A phenylalanine in a loop of the target offers a binder a broad, nonpolar ring to gather side chains around. The target is a lipid/polyisoprenoid-binding YceI-like domain-containing protein from the Bacteroidota/Chlorobiota group, and the binder is a 65-residue minibinder. All structures here are predictions, and every effect on binding is computed from them rather than measured.

Target sequence: MPHQQPSTGGTLMNASTRLVAPLLAGLVVLTGWIHRDAPATYTFQSDSVLWFTGTSTLHDWACKTTTVEGRMTLQTGDEAAPVLEDIDALTVTIPVESIKCGNGIMENRLYETLQAETHPTITYVLTVAEVTPAEGDATAYTVVTEGRLTVADSTTTVAMTITGKPMADGRFRFTGKTPLRMTEVGVEPPAFMNLKTGDEMTVHFNVVAAPEAAGAASNGGS

Starting binder: MMTAEELIKEFEFFSDGPNPKPVLEVKKDENGKLVLVKARDYSPEKEKIIEETIEMMEKYLKENQ

A model of the two together, with the target as the first chain:
């Protein structure tokens, strides 16, 4: 005679006696349906920047681009409280020859190493994103990602953690940094005799995404 | 096979930082030998590495010429 049917497993008597679950399940479904907005398309703005830093035998180095072309699909919640709920899609394109290192010799070698004549762009395509509120900052979101990075003739899965913040004007700022090994993305670090470029580098970014005006994306093919 | 000018160009790629001027300068003298002409100061540790690199460049030129 299971009088204390499971809920009771004597172990959870206080929680099992309320019979609130069916009503909560119904409310959750309705609430979830009401509060989900359609995804919207965002594009990276011209104040977006990506830079990467590394080491070598004789000195550290840094390179930067402000030509970071990005297109993303965000789920942002209702307008009364702009939030980041999800990232459904992201594609980033960087022209190789937009990357500057403060030294033309370094830039020319970079472009040769990346095969810029035959592979003029670096591309990234997001495959997985998990968005959670940032710990310690109610205005920020932590995004754990995986994506496909194509450099020259090599495509590699990379993982990184990104910080996303809604801006007062309806834009989003995404920042982050991640270590990346040249060899893991199919790039051989330059070397000459006893001089070497370090394999590990750090990629940094600070990008601004703005809502795409109606019709802007329809002409992206031109 | 690399020429002396090509070796110097490779060396300059690794010796230059974000500074547009060379950290070090290597030139051919009137006899075609490589001579270090210091452009800037560098640490004693890096000085040893650079001297070793120049020795390797000279050895390469002798063995391939």

That ring is the target's Phe192. The binder's first helix lies against it and against the target's helical Ile105, Met106 and Arg109. The second helix runs from Leu58 to Met193 and Asn194, all in target loops. Each trial mutates the current lead, initially this starting binder, and is compared with it.

The first trial combines F13N, P18V and I49V, and is strongly disfavored by the calculation. The binder's Phe13 ordinarily rests on the target's Ile105, Met106, Arg109 and Pro190, its Ile49 meets target Thr57, and its Pro18 only grazes target Gly102. The variant cannot be placed reliably. Lost nonpolar surface is a plausible cause, but the mutations cannot be separated.

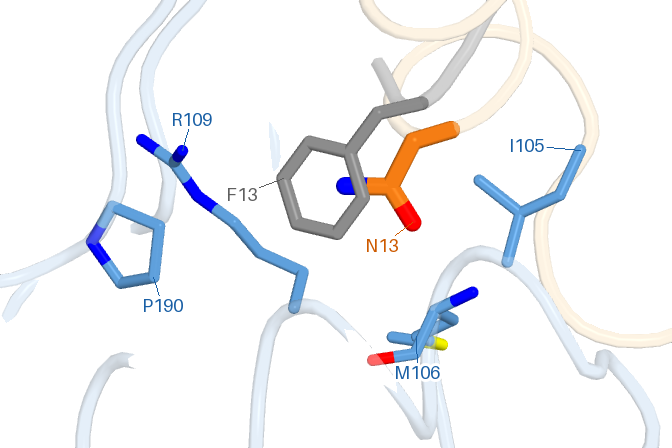
F13N beside target Ile105, Met106, Arg109 and Pro190, with the old side chain gray, the new one orange and the target's residues blue. Here and below, any dashes link polar atoms that lie close in one sampled model; some don't hold up in repeat predictions, and the text doesn't count them.

Trial 2 makes M57L, and predicted affinity is much lower. Met57, in the binder's second helix, lies against the target's Phe192 and Met193; with leucine, no dependable complex emerges. Both side chains are hydrophobic, so the fit may depend on methionine's long, unbranched shape.

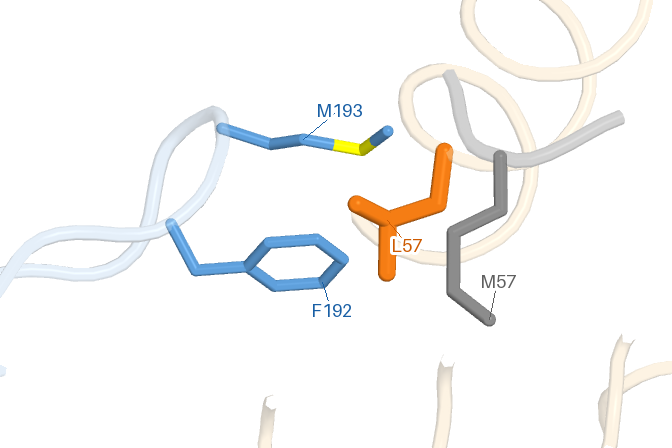
M57L laid onto the earlier design's pose, with target Phe192 and Met193.

In trial 3, M57N is predicted to destabilize the complex severely. Asparagine offers a short, polar amide to the same greasy pair, and the binding mode is again uncertain. Both replacements are shorter than methionine and branched, which suggests that reach and flexibility matter.

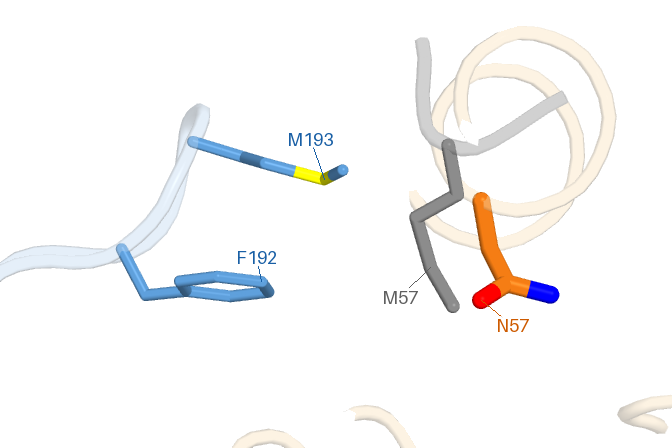
M57N with target Phe192 and Met193.

With F13K, F14L and K46R, the trial 4 variant is far less likely to bind, by the model. The binder's Phe14 normally nestles among the target's Pro190, Ala191, Phe192, Leu195 and Lys196, while its Lys46 hydrogen-bonds to the backbone of target Leu58. The new arrangement is unresolved. Removing both rings probably strips out much packing, and binder Lys13 would bring positive charge near target Arg109.

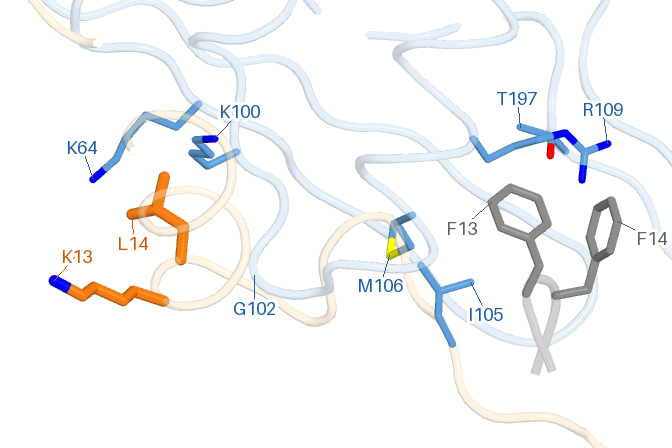
F14L and F13K laid onto the earlier design's pose, with target Lys64, Lys100, Gly102, Ile105, Met106, Arg109 and Thr197.

Trial 5 brings D16Q, V37I and K46E, a set predicted to be deleterious. Binder loop residue 16 trades a backbone hydrogen bond with target His59 for packing against target Ile105. The binder's Glu46 still touches target Leu58 but lacks the lysine's hydrogen bond. Position 37, on a binder strand, has no lasting target contact in either form.

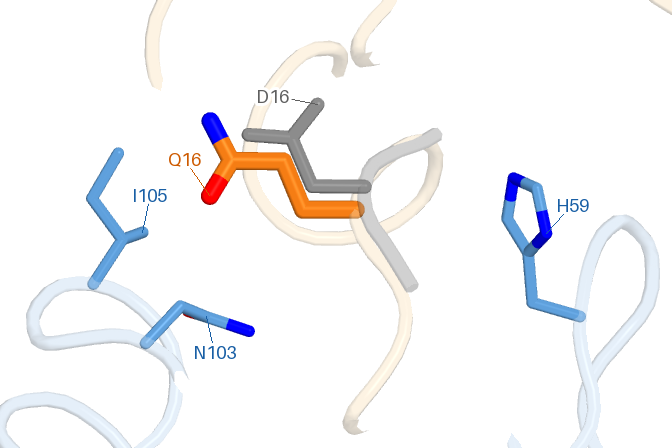
D16Q with target His59, Asn103 and Ile105.

Trial 6 takes K46E alone, and predicted affinity is lower. This mutation could therefore account for the previous result. The variant's placement is doubtful, but chemistry suggests a reason: lysine can donate a hydrogen bond to the backbone carbonyl of target Leu58, and a charged glutamate cannot.

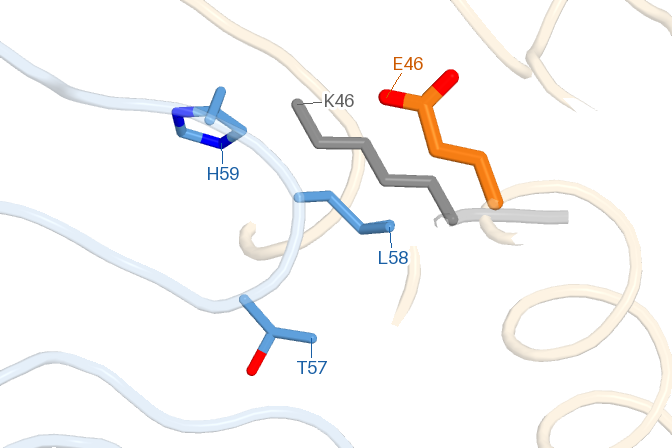
K46E with target Thr57, Leu58 and His59.

E10Y, in trial 7, is heavily disfavored by the calculation. Glu10, on the binder's first helix, forms a salt bridge with the target's Arg109 and also leans on Phe192. Tyrosine removes the charge and adds bulk, either of which may explain why no credible pose is found.

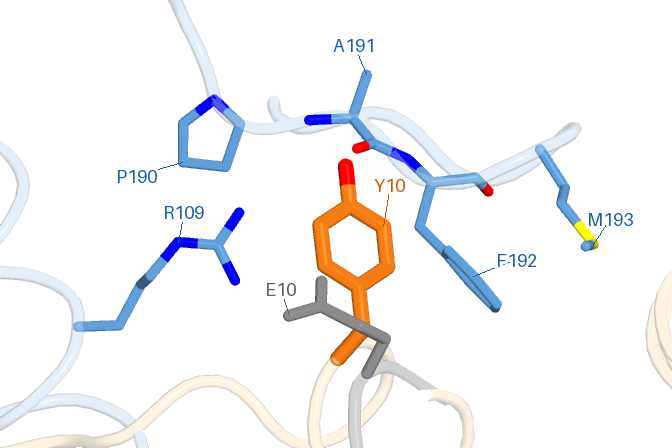
E10Y laid onto the earlier design's pose, with target Arg109, Pro190, Ala191, Phe192 and Met193.

Trial 8 introduces S15T, which is predicted to stabilize the complex. Ser15, at the end of the binder's first helix, only brushes the target's Leu58 and His59, whereas threonine packs against Leu58. Its extra methyl group seems to supply nonpolar contact while the hydroxyl is kept. This variant becomes the current lead.

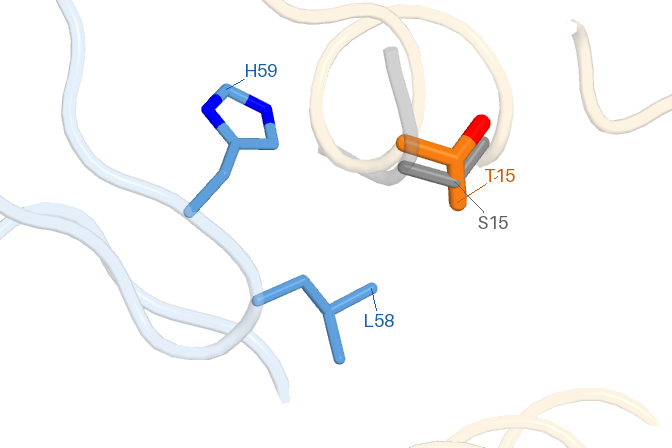
S15T with target Leu58 and His59.

For trial 9, with E12A, E52L and M56Y, predicted affinity drops sharply. The binder's Glu12 and Glu52 are marginal contacts, skimming target Ile105 and Asn194 respectively, but its Met56 sits against target Met193 and Asn194. A rigid tyrosine may fit poorly there, although the modelled complex is too uncertain to assign blame.

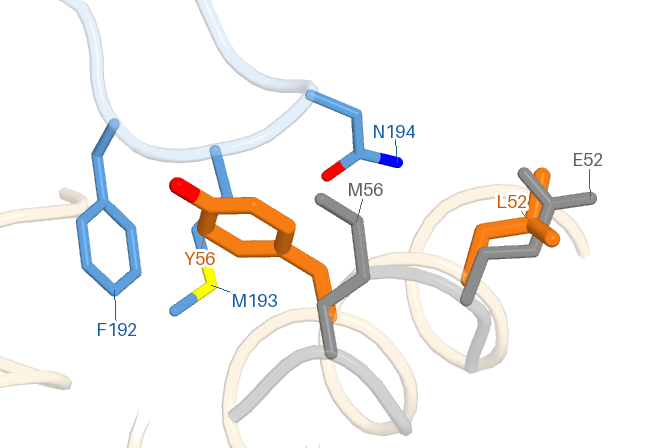
M56Y and E52L laid onto the earlier design's pose, with target Phe192, Met193 and Asn194.

Trial 10 combines A4L, D16G and Y42F, and is predicted to be highly beneficial. Binder position 4, in the first helix, stays clear of the target, and loop position 42 gives up a faint touch on target Leu58. Gly16 loses the aspartate's backbone hydrogen bond to target His59 and just reaches target Asn103. Elsewhere, binder Met2 gains contact with target Phe192, while binder Thr15 no longer packs against target Leu58.

These contacts do not readily explain so large a gain. Glycine might let the loop relax, but no mutation is isolated. All three join S15T in the current lead.

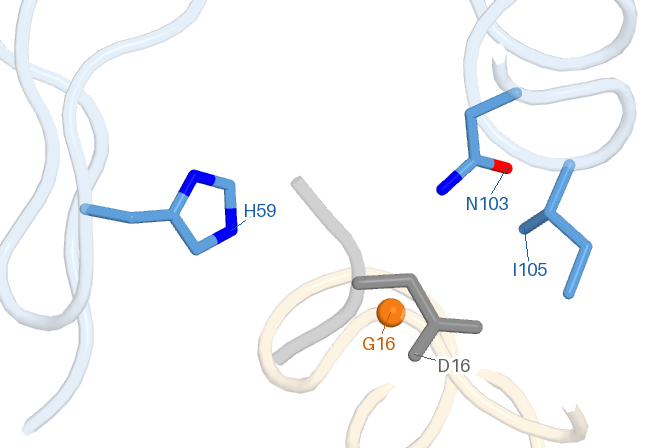
D16G with target His59, Asn103 and Ile105.

In trial 11, I49H makes the binder much less likely to bind, by the model. Ile49, in its second helix, now packs against the target's Thr57 and Leu58 and shares a backbone hydrogen bond with Asn194. Histidine leaves the pose undetermined; a flat, polar ring is presumably a poor substitute for an aliphatic side chain between these loops.

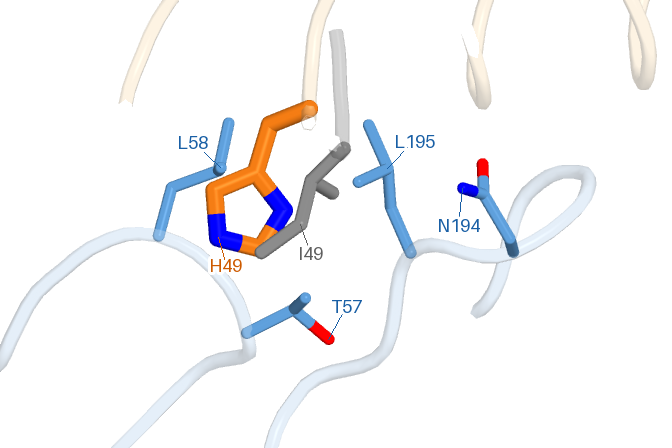
I49H laid onto the earlier design's pose, with target Thr57, Leu58, Asn194 and Leu195.

Trial 12 tests F13N by itself, and the calculation strongly disfavors it. Asparagine keeps contact with the target's Ile105 but loses Met106, Arg109 and Pro190. Binder Phe11 now packs against target Phe192 and Leu195, while binder Met2 leaves Phe192 and binder Ile49 loses its hydrogen bond to target Asn194. The ring at binder position 13 thus appears both to fill a patch and to hold the wider interface in register.

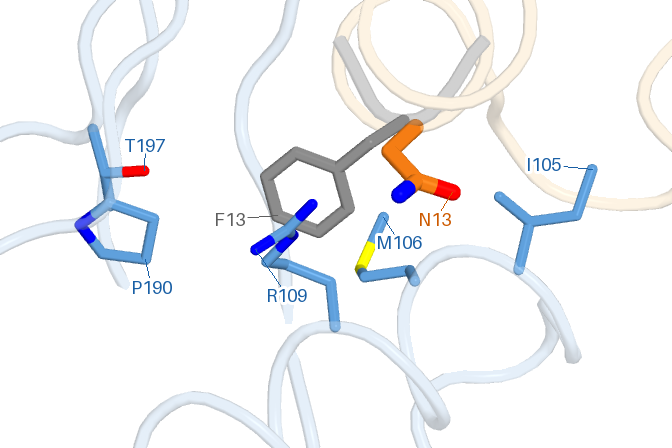
F13N with target Ile105, Met106, Arg109, Pro190 and Thr197.

Together, K46Q, M56I and Y60I are predicted to be very deleterious in trial 13. The binder's Gln46, also a donor, preserves the hydrogen bond and packing with target Leu58. Its Ile56 keeps target Met193 but loses Asn194, and its Ile60 scarcely reaches the Met193 that tyrosine packed against. The hydrogen bond from binder Ile49 to target Asn194 also disappears. The pattern points toward the shorter side chains at 56 and 60, without proving it.

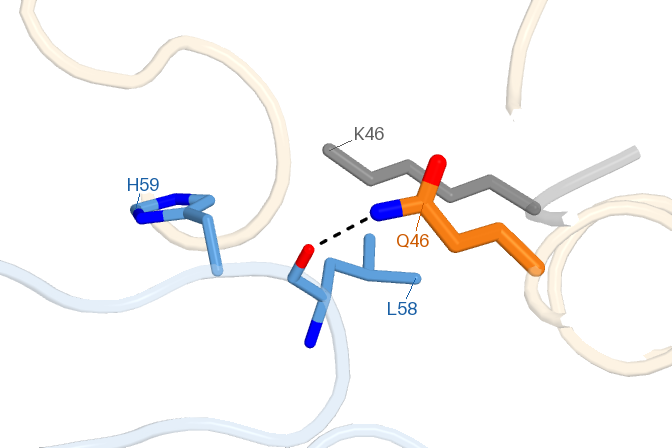
K46Q with target Leu58 and His59.

Trial 14 makes F11V, P18W and K46F, giving far lower predicted affinity. New contacts do appear: binder Val11 packs against target Phe192 and Leu195, and binder Trp18 against target Cys101 and Gly102. However, the binder's Phe46 touches target Leu58 with no hydrogen bond, its Thr53 loses target Phe192 and Leu195, and its Met57 loses Phe192. The added packing seems to come at the expense of the second helix.

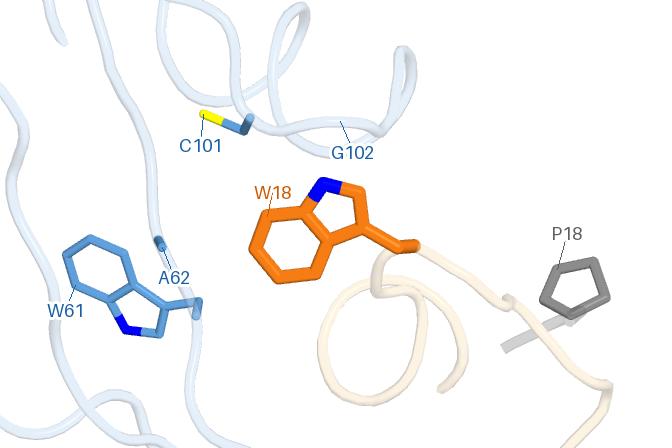
P18W with the old binder laid onto the new pose, beside target Trp61, Ala62, Cys101 and Gly102.

L7Q, K46E and M56Q, in trial 15, are predicted to destabilize the complex greatly. No trustworthy pose remains to inspect. Polar glutamines replace the binder's Leu7, which lay on target Phe192, and its Met56, which lay on target Met193 and Asn194. Both probably weaken hydrophobic packing, adding to the cost already seen for K46E.

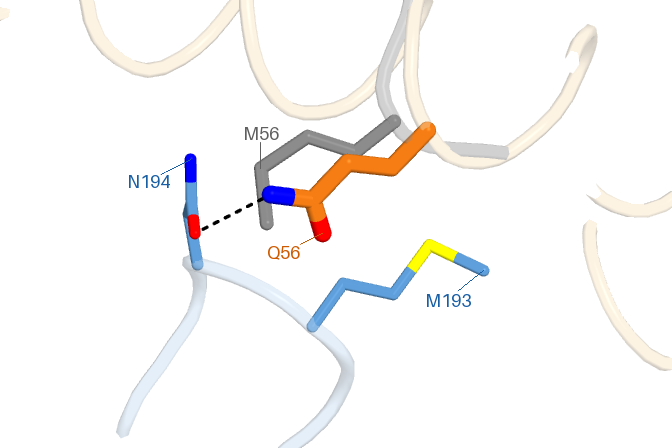
M56Q with target Met193 and Asn194.

Trial 16 joins F11P, I49S and M56K, and the model finds binding far less likely. Binder Phe11 has only a glancing contact with target Phe192, but proline could distort its helix. Serine shrinks the side chain facing target Thr57 and Leu58, and lysine puts a charge beside target Met193. With no convincing complex, any of these could be responsible.

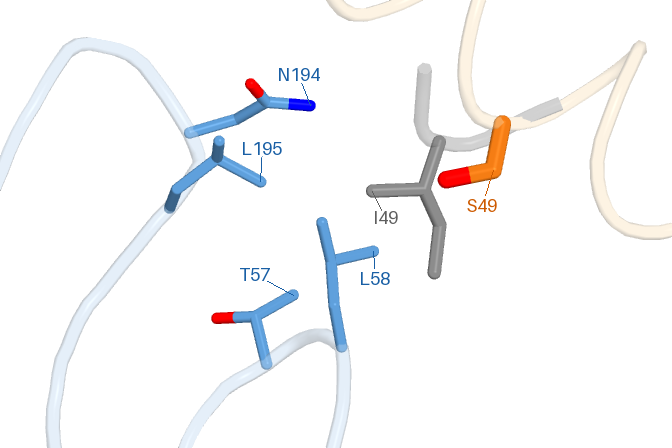
I49S laid onto the earlier design's pose, with target Thr57, Leu58, Asn194 and Leu195.

The best design overall comes from trial 10 and carries A4L, S15T, D16G and Y42F. Its interface is confidently modelled, and its predicted affinity is much higher than the starting binder's.

Final binder: MMTLEELIKEFEFFTGGPNPKPVLEVKKDENGKLVLVKARDFSPEKEKIIEETIEMMEKYLKENQ

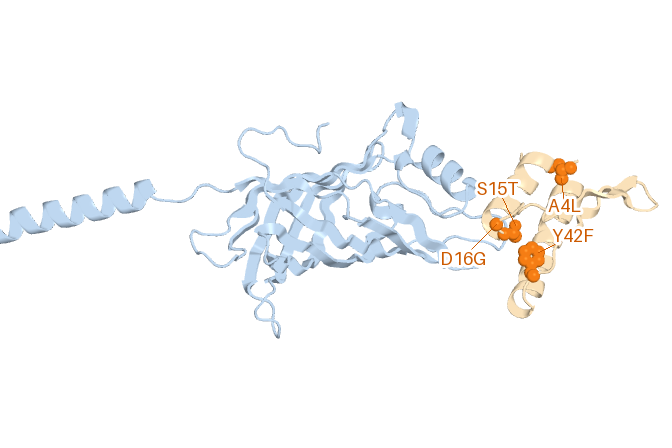
The whole final complex, with the target pale blue, the binder pale orange and side chains that differ from the start as orange spheres.

The predictions favor a binder that surrounds the target's Phe192 and Met193 with nonpolar surface, here supplied by Met2, Leu7, Phe14, Met56, Met57 and Tyr60, with Thr53 also hydrogen-bonding to target Asn194. Single mutations give the firmest guidance. They favor methionine at binder position 57, an aromatic ring at 13 for the patch around target Ile105 and Pro190, and an acid at 10 opposite target Arg109. Near target Leu58, they favor a hydrogen-bond donor at binder position 46, an aliphatic side chain at 49 and threonine over serine at 15.

Leu4, Gly16 and Phe42 in the binder are supported only as a group. By the model, the things to avoid are small polar residues at hydrophobic contacts, branched substitutes for binder Met57, an acid at position 46, and new peripheral packing that costs the second helix its hold on the target's Phe192 loop.